Nanobody substitutions at the surface of a cupin domain

The target, a cupin type-2 domain-containing protein from Pseudomonadota, has this sequence: MSAANLLSPLPTAMPDEIVDTLLQHAALRIERIVSRGQHSAPDFWYDQDQAEWVLLIQGAARLEFAQRMVSLQAGDYLHIAAHEKHRVDWTDPEQDTVWLAVFY

The starting binder is a nanobody of 124 residues: QVQLQESGGGLVQAGGSLRLSCTVSGRTPDNHAVGWFRQAAGKGREFVAAMRWDGSIKYHTDSVKGRFTISKDSAKNTMYLQMNSLKPEDTAVYYCAHSKNYRSGGNEEYIDNWGQGTQVTVSS

This is the structural model for those sequences.
């Protein structure tokens, strides 16, 4: 079995984010998310039953929480508590932003 | 092809409650979103609430927080919008909406399928 690569290949056209489920178990889910300028609509907020640990592998993004903005670059990670309200404020339109998200 | 059928609209007094239903038919993987938009007369459609089809992630607009609750009965493939403390400003046609990308369910541009709409009228 060959190893898989999260960073390649990526499609030339990307009108919406790419979301791939990498692992689904009873205890957790792992996703790869790829953005190229996509972001949450102005009044759109996630409210998740699961906690999330998210790593930005490549690119740049900004997350908005209730009282703060968090800028992310490659190698940065966050833990988002269950029901912690957040949204994606910005992703860099000039490069692919690759996220690894673990929901538990 | 995903098909959406709304029900539960009607006339209600301010302060009252309604529950909207959306029955989803067709293949709907867990990572899709199903949710609600609304459109008041003379206005554009606005996002209300949505959920990842497995129920693990819910989305809402601040204007309905605490008053509207989205839920699902998986046995019936039916999503609900419980609307409490209704105001005349909530008067609109409510549309069930489906997106193939759960992260895009709040953006009208990325909705893949729409229901026909159900009218909610809140009288003062």
């Amino acid at each position: 079995m060959s190893a898989a690569n999260l960073l390649s290949p990526l499609p030339t056209a990307m009108p919406d984010e790419i979301v791939d489920t990498l692992l689904q178990h009873a205890a957790l889910r792992i996703e790869r998310i790829v953005s190229r300028g996509q972001h949450s609509a102005p009044d759109f907020w996630y409210d998740q039953d699961q906690a999330e640990w998210v790593l930005l592998i490549q690119g740049a993004a900004r997350l908005e929480f209730a009282q703060r903005m968090v800028s992310l670059q490659a190698g940065d990670y966050l833990h988002i508590a269950a029901h912690e309200k957040h949204r994606v404020d910005w992703t860099d339109p000039e490069q692919d932003t690759v996220w690894l998200a673990v929901f538990y | 092809q995903v098909q959406l059928q709304e029900s539960g609209g009607g006339l209600v007094q301010a302060g009252g409650s309604l529950r909207l239903s959306c029955t989803v038919s067709g293949r709907t993987p867990d990572n899709h979103a199903v949710g609600w938009f609304r459109q008041a007369a003379g206005k554009g459609r606005e996002f209300v609430a949505a959920m990842r089809w497995d129920g693990s992630i819910k989305y809402h607009t601040d204007s309905v927080k605490g008053r509207f609750t989205i839920s699902k009965d998986s046995a019936k493939n039916t999503m609900y919008l419980q609307m409490n403390s209704l105001k005349p400003e909530d008067t609109a046609v409510y549309y069930c909406a489906h997106s193939k990308n759960y992260r895009s369910g709040g953006n009208e541009e990325y909705i893949d399928n729409w229901g026909q709409g159900t009218q909610v009228t809140v009288s003062s």

The site combines target strands, bearing Val19, Arg29, Glu31, Ile33 and Tyr46, with loops rich in acidic residues such as Asp16, Glu17, Asp43 and Asp49. The binder's CDR2 and nearby framework lie along target residues 43 to 49 and reach Arg29, while CDR3 meets residues 15 to 19, Glu31 and Ile33. Numbering runs sequentially along each chain and follows no antibody scheme. All structures and outcomes here are computed, and real binding may differ.

The first step makes R103N and Y110E in CDR3. Binder Arg103 forms a salt bridge with target Glu17 and packs against Val19 and Ile33, while binder Tyr110 rests on target Pro15 and Asp16 and hydrogen bonds to the Pro15 backbone. Predicted binding is greatly reduced. The asparagine keeps only the Val19 contact, and the glutamate sits near Asp16. Both shift the charge toward negative, which probably suits this acidic patch poorly.

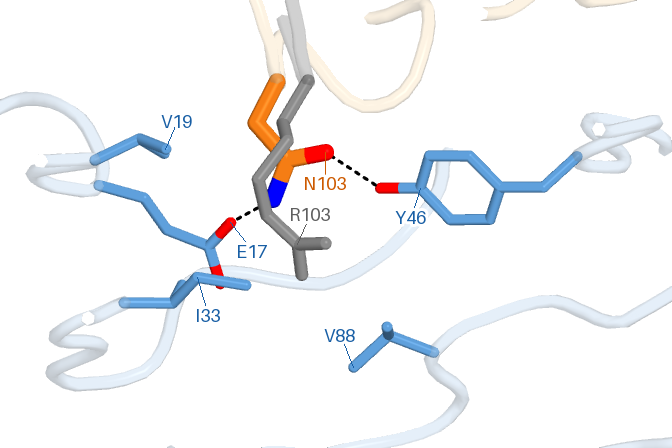
R103N near target Glu17, Val19 and Ile33, with the old side chain gray, the new one orange and target residues blue. These views use one predicted model apiece and draw its polar contacts as dashes; some don't hold up in repeat predictions, and the text doesn't count them.

Again from the starting design come Y102A and S104P. Binder Tyr102 packs against target Val19 and Glu31 and hydrogen bonds to Glu31; binder Ser104 hydrogen bonds to target Asp16. The pair is predicted to be harmful. Neither new side chain can make these bonds, and CDR2 also loses backbone bonds to target Asp47 and Asp49, suggesting that the disturbance spreads beyond CDR3.

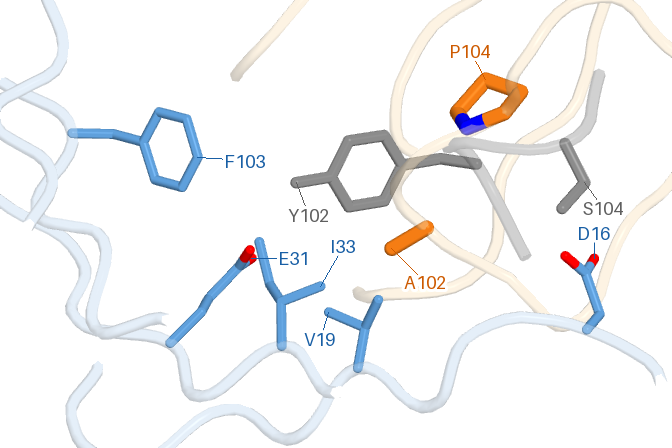
Y102A and S104P with target Asp16, Val19 and Glu31.

The next step combines I57S and Y110K. Binder Ile57, in CDR2, packs against target Gln48, and Tyr110 lies on target Pro15 and Asp16. The pair is expected to enhance affinity and becomes the running best. The serine only grazes Gln48, while the lysine keeps the Pro15 backbone bond and packs against Asp16. Positive charge beside an acidic loop may help, though the two effects cannot be separated.

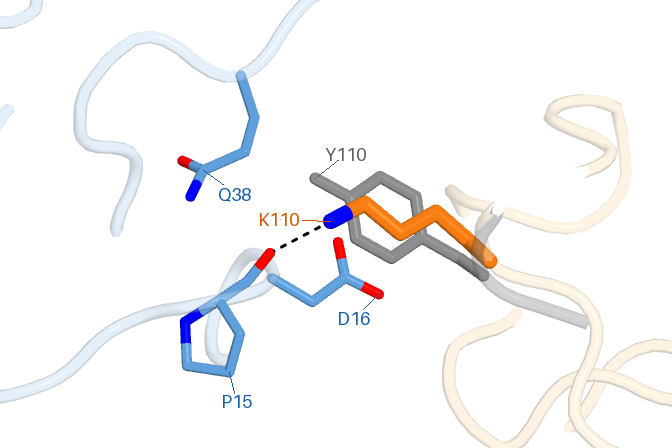
Y110K with target Pro15, Asp16 and Gln38.

Y59H and N101G follow. Binder Tyr59 packs against target Phe44 and Tyr46, and binder Asn101 hydrogen bonds to target Asp16 and the Glu17 backbone. This is predicted to be strongly deleterious. No reliable placement of the binder emerges, perhaps because an aromatic contact and a polar anchor are weakened together.

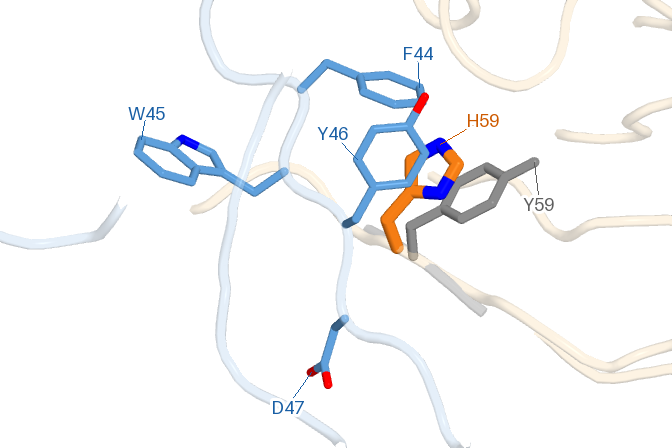
Y59H beside target Phe44, Trp45 and Tyr46.

In Y102W and G105S, the binder exchanges the tyrosine bonded to target Glu31 and a glycine that just brushes target Phe44. Predicted binding is reduced. The tryptophan keeps the Glu31 bond and adds packing against target Tyr46 and Phe103, while the serine remains marginal. The contacts do not explain the decline, a reminder that more contact need not mean a better design.

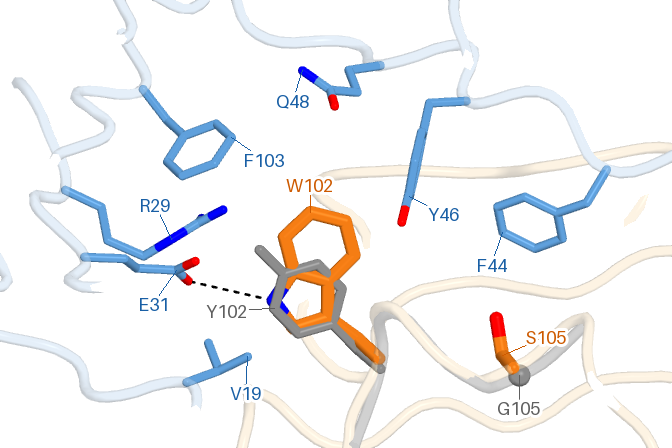
Y102W and G105S with target Glu31, Phe44, Tyr46 and Phe103.

Another step makes Y102R, S104T and N107L. Binder Tyr102 and Ser104 hydrogen bond to target Glu31 and Asp16, respectively, and binder Asn107 hardly reaches target Ala41. The variant is far inferior by the score. The arginine gains a salt bridge to Glu31 and the leucine packs against Ala41, but the threonine leaves Asp16 for target Gln38, and binder Arg103 loses target Val19. CDR3 seems to settle into a less favorable position.

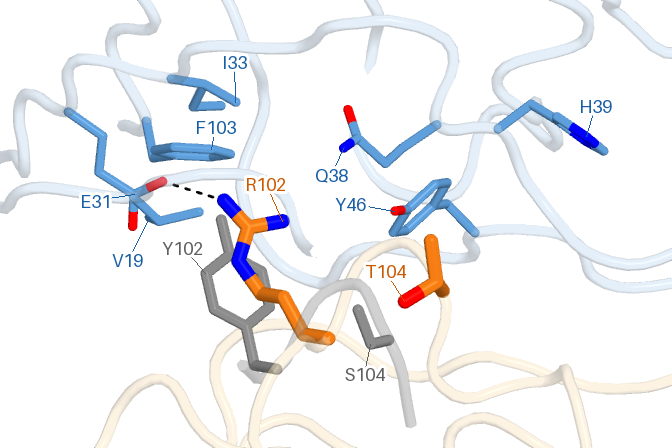
Y102R and S104T near target Val19, Glu31 and Gln38.

Next are K58F and G105I. In the running best, binder Lys58 makes a backbone-to-backbone hydrogen bond with target Asp47, and Gly105 is at the fringe of target Phe44. Predicted binding is improved, and both substitutions are carried forward. The phenylalanine preserves the backbone bond, and the isoleucine packs against Phe44. Covering that ring with a nonpolar side chain is a plausible gain, although position 58 may contribute too.

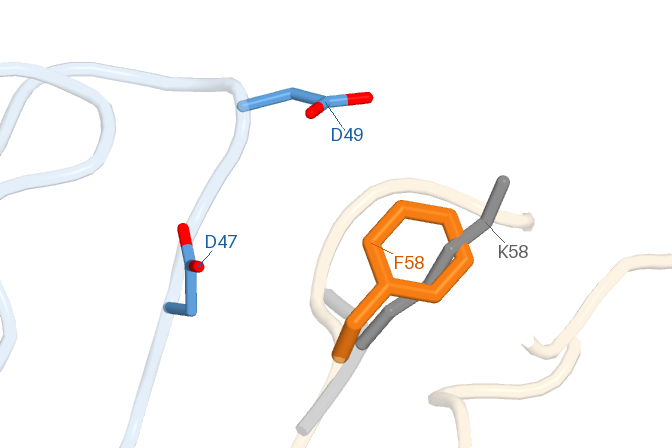
K58F beside target Asp47 and Asp49.

S56A, F58H and R103G come together. Binder Ser56 hydrogen bonds to target Arg29 and the Asp49 backbone, Phe58 pairs with the backbone of target Asp47, and Arg103 spans target Glu17, Val19 and Ile33. The set is expected to reduce affinity sharply. The predicted complex is too uncertain to read, but glycine necessarily gives up the arginine's charge and packing.

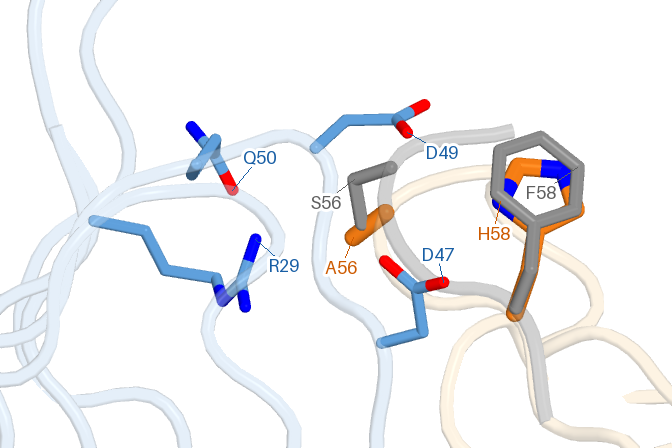
F58H and S56A with target Arg29, Asp47 and Asp49.

The following step is G55Y, R103Y and S104M. Binder Gly55 lies just within reach of target Asp49, Arg103 pairs with target Glu17, and Ser104 bonds to target Asp16. These substitutions are predicted to be very harmful, and no dependable binding arrangement is found. Crowding, or the loss of partners for the two acids, could be responsible.

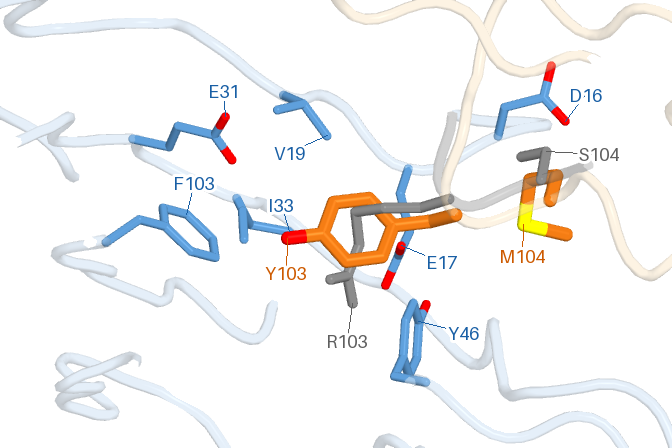
R103Y and S104M near target Asp16, Glu17, Val19 and Ile33.

S57I and K110Y restore two starting residues, alongside N107Y. Binder Ser57 skims target Asp47 and Gln48, Asn107 skims Ala41, and Lys110 contacts Pro15 and Asp16. Predicted binding is essentially unchanged, so the running best stays. The restored residues recover their original packing, and Tyr107 bonds to the backbone of target His39 and Ser40 and packs against Ser40 and Ala41. Those contacts may offset the reversal of an earlier gain.

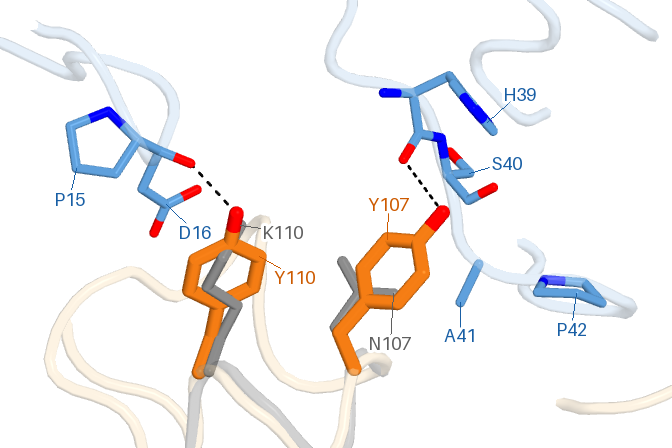
N107Y and K110Y with target Pro15, Asp16, His39, Ser40 and Ala41.

Now consider S56L and R103H. Binder Ser56 bonds to target Arg29 and Asp49, and Arg103 forms its salt bridge to target Glu17. Predicted binding is much reduced. The histidine keeps the packing on target Val19 and Ile33 but offers Glu17 only a hydrogen bond, and the leucine trades both serine bonds for contact with target Gln50. Packing apparently cannot make up for these polar losses.

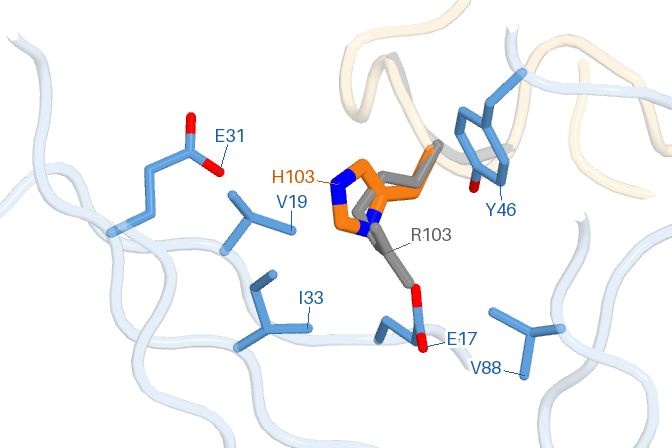
R103H with target Glu17, Val19 and Ile33.

D54T and Y102M alter binder Asp54, which forms a salt bridge with target Arg29, and Tyr102, which bonds to target Glu31. The pair is predicted to be highly deleterious. The threonine has no lasting contact and the methionine only slight ones, while binder Ser56 and Asn101 lose their bonds to target Arg29 and Asp16. Leaving neighboring target charges with fewer partners is the likely cost.

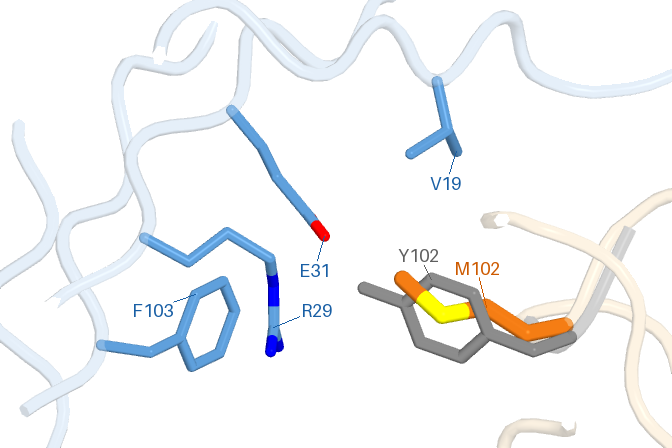
Y102M near target Val19, Arg29 and Glu31.

Y102E and R103K replace the adjacent binder residues that engage target Glu31 and Glu17. A large loss of affinity is expected, and the binder cannot be placed with confidence. Glutamate would probably be repelled by Glu31. Lysine keeps the charge of arginine but lacks its flat, multiply bonding tip; whether it would serve alone remains unknown.

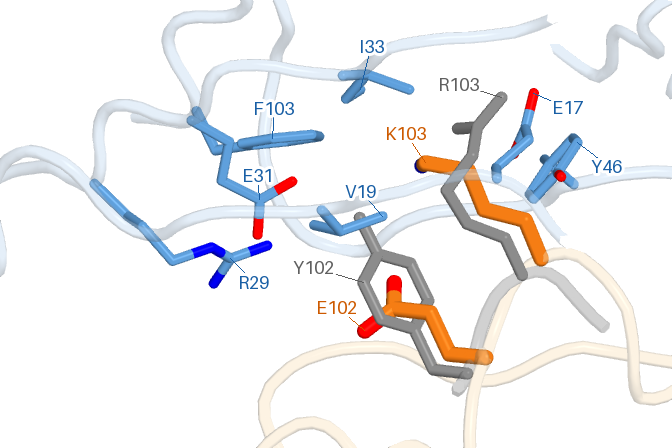
R103K and Y102E with target Glu17, Val19 and Glu31.

The next step makes R52I, F58A and K110Y. Binder Arg52 forms a salt bridge with target Glu31 and packs against target Arg29 despite their like charges. Binder Phe58 pairs with the Asp47 backbone, and Lys110 meets Pro15 and Asp16 on the target. The variant is far inferior by the score. The tyrosine keeps the lysine's contacts, but the isoleucine and alanine scarcely reach the target, so the damage probably lies in CDR2.

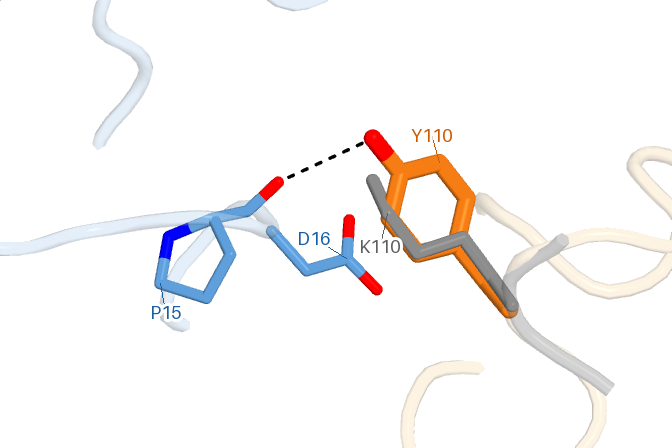
K110Y beside target Pro15 and Asp16.

T28I, N107R and E109S change binder residues with little role at the interface. Thr28 in CDR1 and Glu109 in CDR3 have no persistent contact, and Asn107 grazes target Ala41. The set is predicted to be beneficial and becomes the running best. The arginine bonds to the backbone of target His39 and Ser40 and packs against Ala41, and binder Ser57 now packs against target Gln48. Ile28 and Ser109 stay out of contact. The new bonds and a more positive binder may both help against this acidic site.

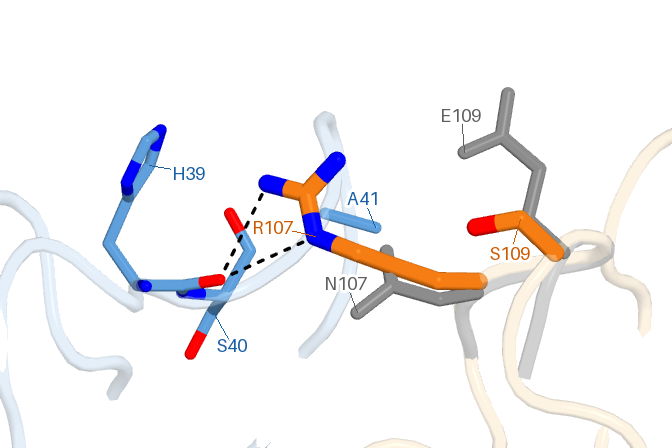
N107R and E109S near target His39, Ser40 and Ala41.

S56Y and Y102I are then tried. Binder Ser56 pairs with the backbone of target Asp49, and Tyr102 bonds to target Glu31. They are predicted to be very harmful. The new tyrosine, like leucine before it, rests on target Gln50 and loses the Asp49 bond, while the isoleucine holds no contact. Binder Asp54 also loses its salt bridge to target Arg29, suggesting that bulk at 56 displaces CDR2.

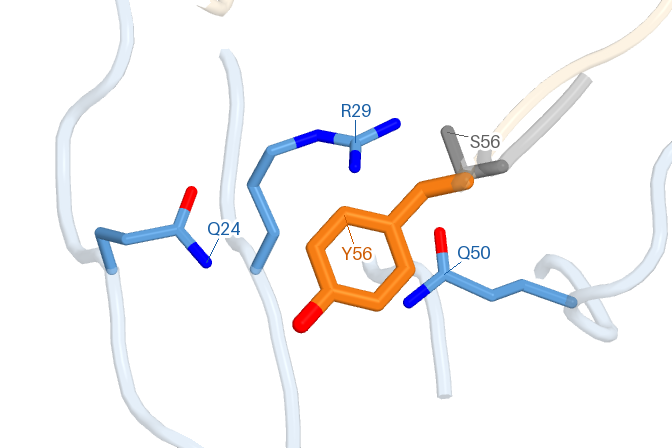
S56Y with target Gln24, Arg29 and Gln50.

F58R and Y102R replace the binder residues bonded to the target's Asp47 backbone and Glu31 side chain. Predicted binding is reduced. The arginines form salt bridges with target Asp49 and Glu31, but Arg102 also approaches target Arg29, and the bridges made by binder Arg52 and Asp54 disappear. The added charge seems to upset an already balanced network.

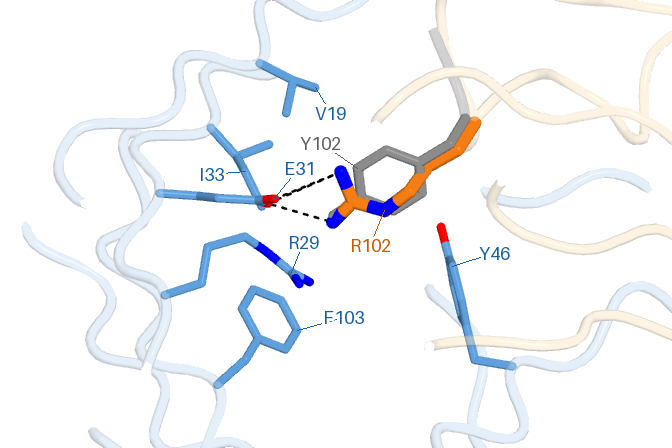
Y102R near target Val19, Arg29 and Glu31.

R107N, S109E and K110Y return three binder positions to their starting residues. Arg107 bonds to the backbone of target His39 and Ser40, Ser109 has no regular contact, and Lys110 meets target Pro15 and Asp16. This is expected to reduce affinity greatly. The asparagine loses those backbone bonds, the glutamate makes no stable contact, and the tyrosine keeps the Pro15 bond. The lost bonds and the swing toward negative charge are both likely contributors.

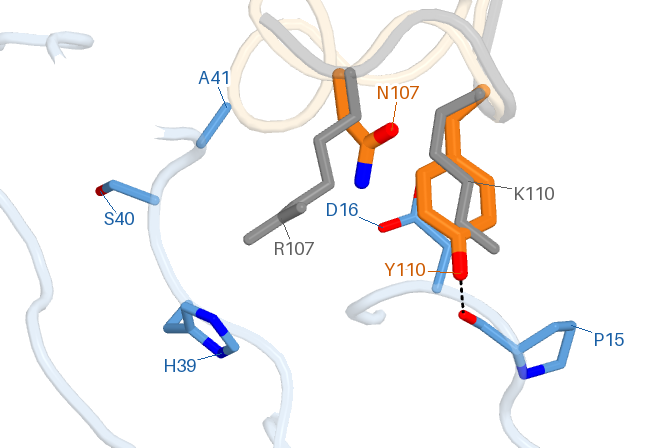
K110Y and R107N with target Pro15, Asp16, His39 and Ser40.

N31A and F58P change binder Asn31, a CDR1 residue just touching target Thr21, and binder Phe58, which pairs with the target's Asp47 backbone. The pair is predicted to be severely deleterious, leaving no trustworthy model of the complex. Proline lacks a backbone NH and restricts the chain, so it could well break that pairing.

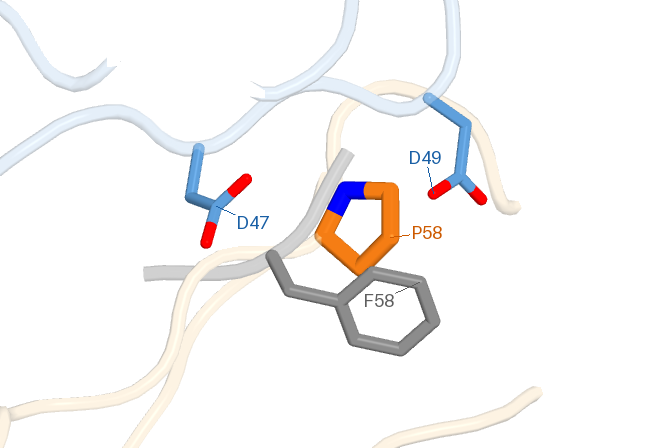
F58P beside target Asp47 and Asp49.

The best design overall carries T28I, I57S, K58F, G105I, N107R, E109S and Y110K. Its predicted binding is greatly improved over the start, and its interface is modelled with confidence. Its sequence is: QVQLQESGGGLVQAGGSLRLSCTVSGRIPDNHAVGWFRQAAGKGREFVAAMRWDGSSFYHTDSVKGRFTISKDSAKNTMYLQMNSLKPEDTAVYYCAHSKNYRSIGRESKIDNWGQGTQVTVSS

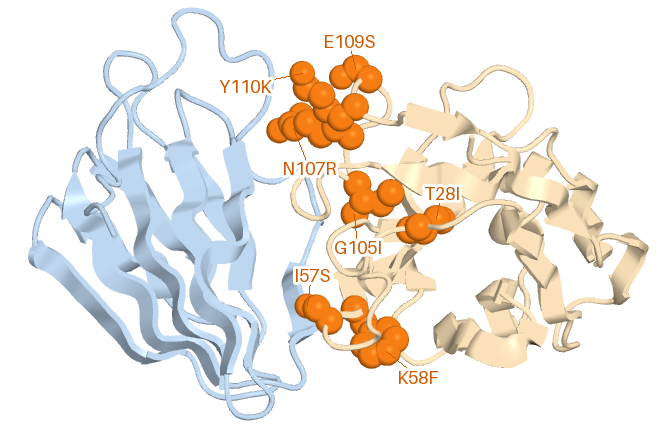
The final complex, with the target pale blue, the binder pale orange and the side chains that differ from the start as orange spheres.

The predictions favor a binder that keeps its polar core, with the caution that every substitution was tested in company. In CDR3, that means Asn101 and Ser104 bonding to target Asp16, Tyr102 bonding to target Glu31, and Arg103 pairing with target Glu17 while covering Val19 and Ile33. Every variant that replaces Tyr102 or Arg103 fares worse. In CDR2, they favor Arg52 and Asp54 opposite target Glu31 and Arg29, a small serine at 56, and a backbone able to pair with target Asp47 and Asp49, with phenylalanine at 58. Binder Phe47 and Tyr59 supply aromatic packing on target Phe44, and framework Asp62 pairs with target Lys85.

The predicted gains come around this core: a nonpolar side chain at binder position 105 for target Phe44, a long hydrogen bond donor at 107 for the backbone of target His39 and Ser40, and a positive residue at 110 beside target Asp16. The predictions argue against added negative charge in CDR3, arginine at 102 near target Arg29, bulk at 56, proline at 58, and trading established polar contacts for extra packing.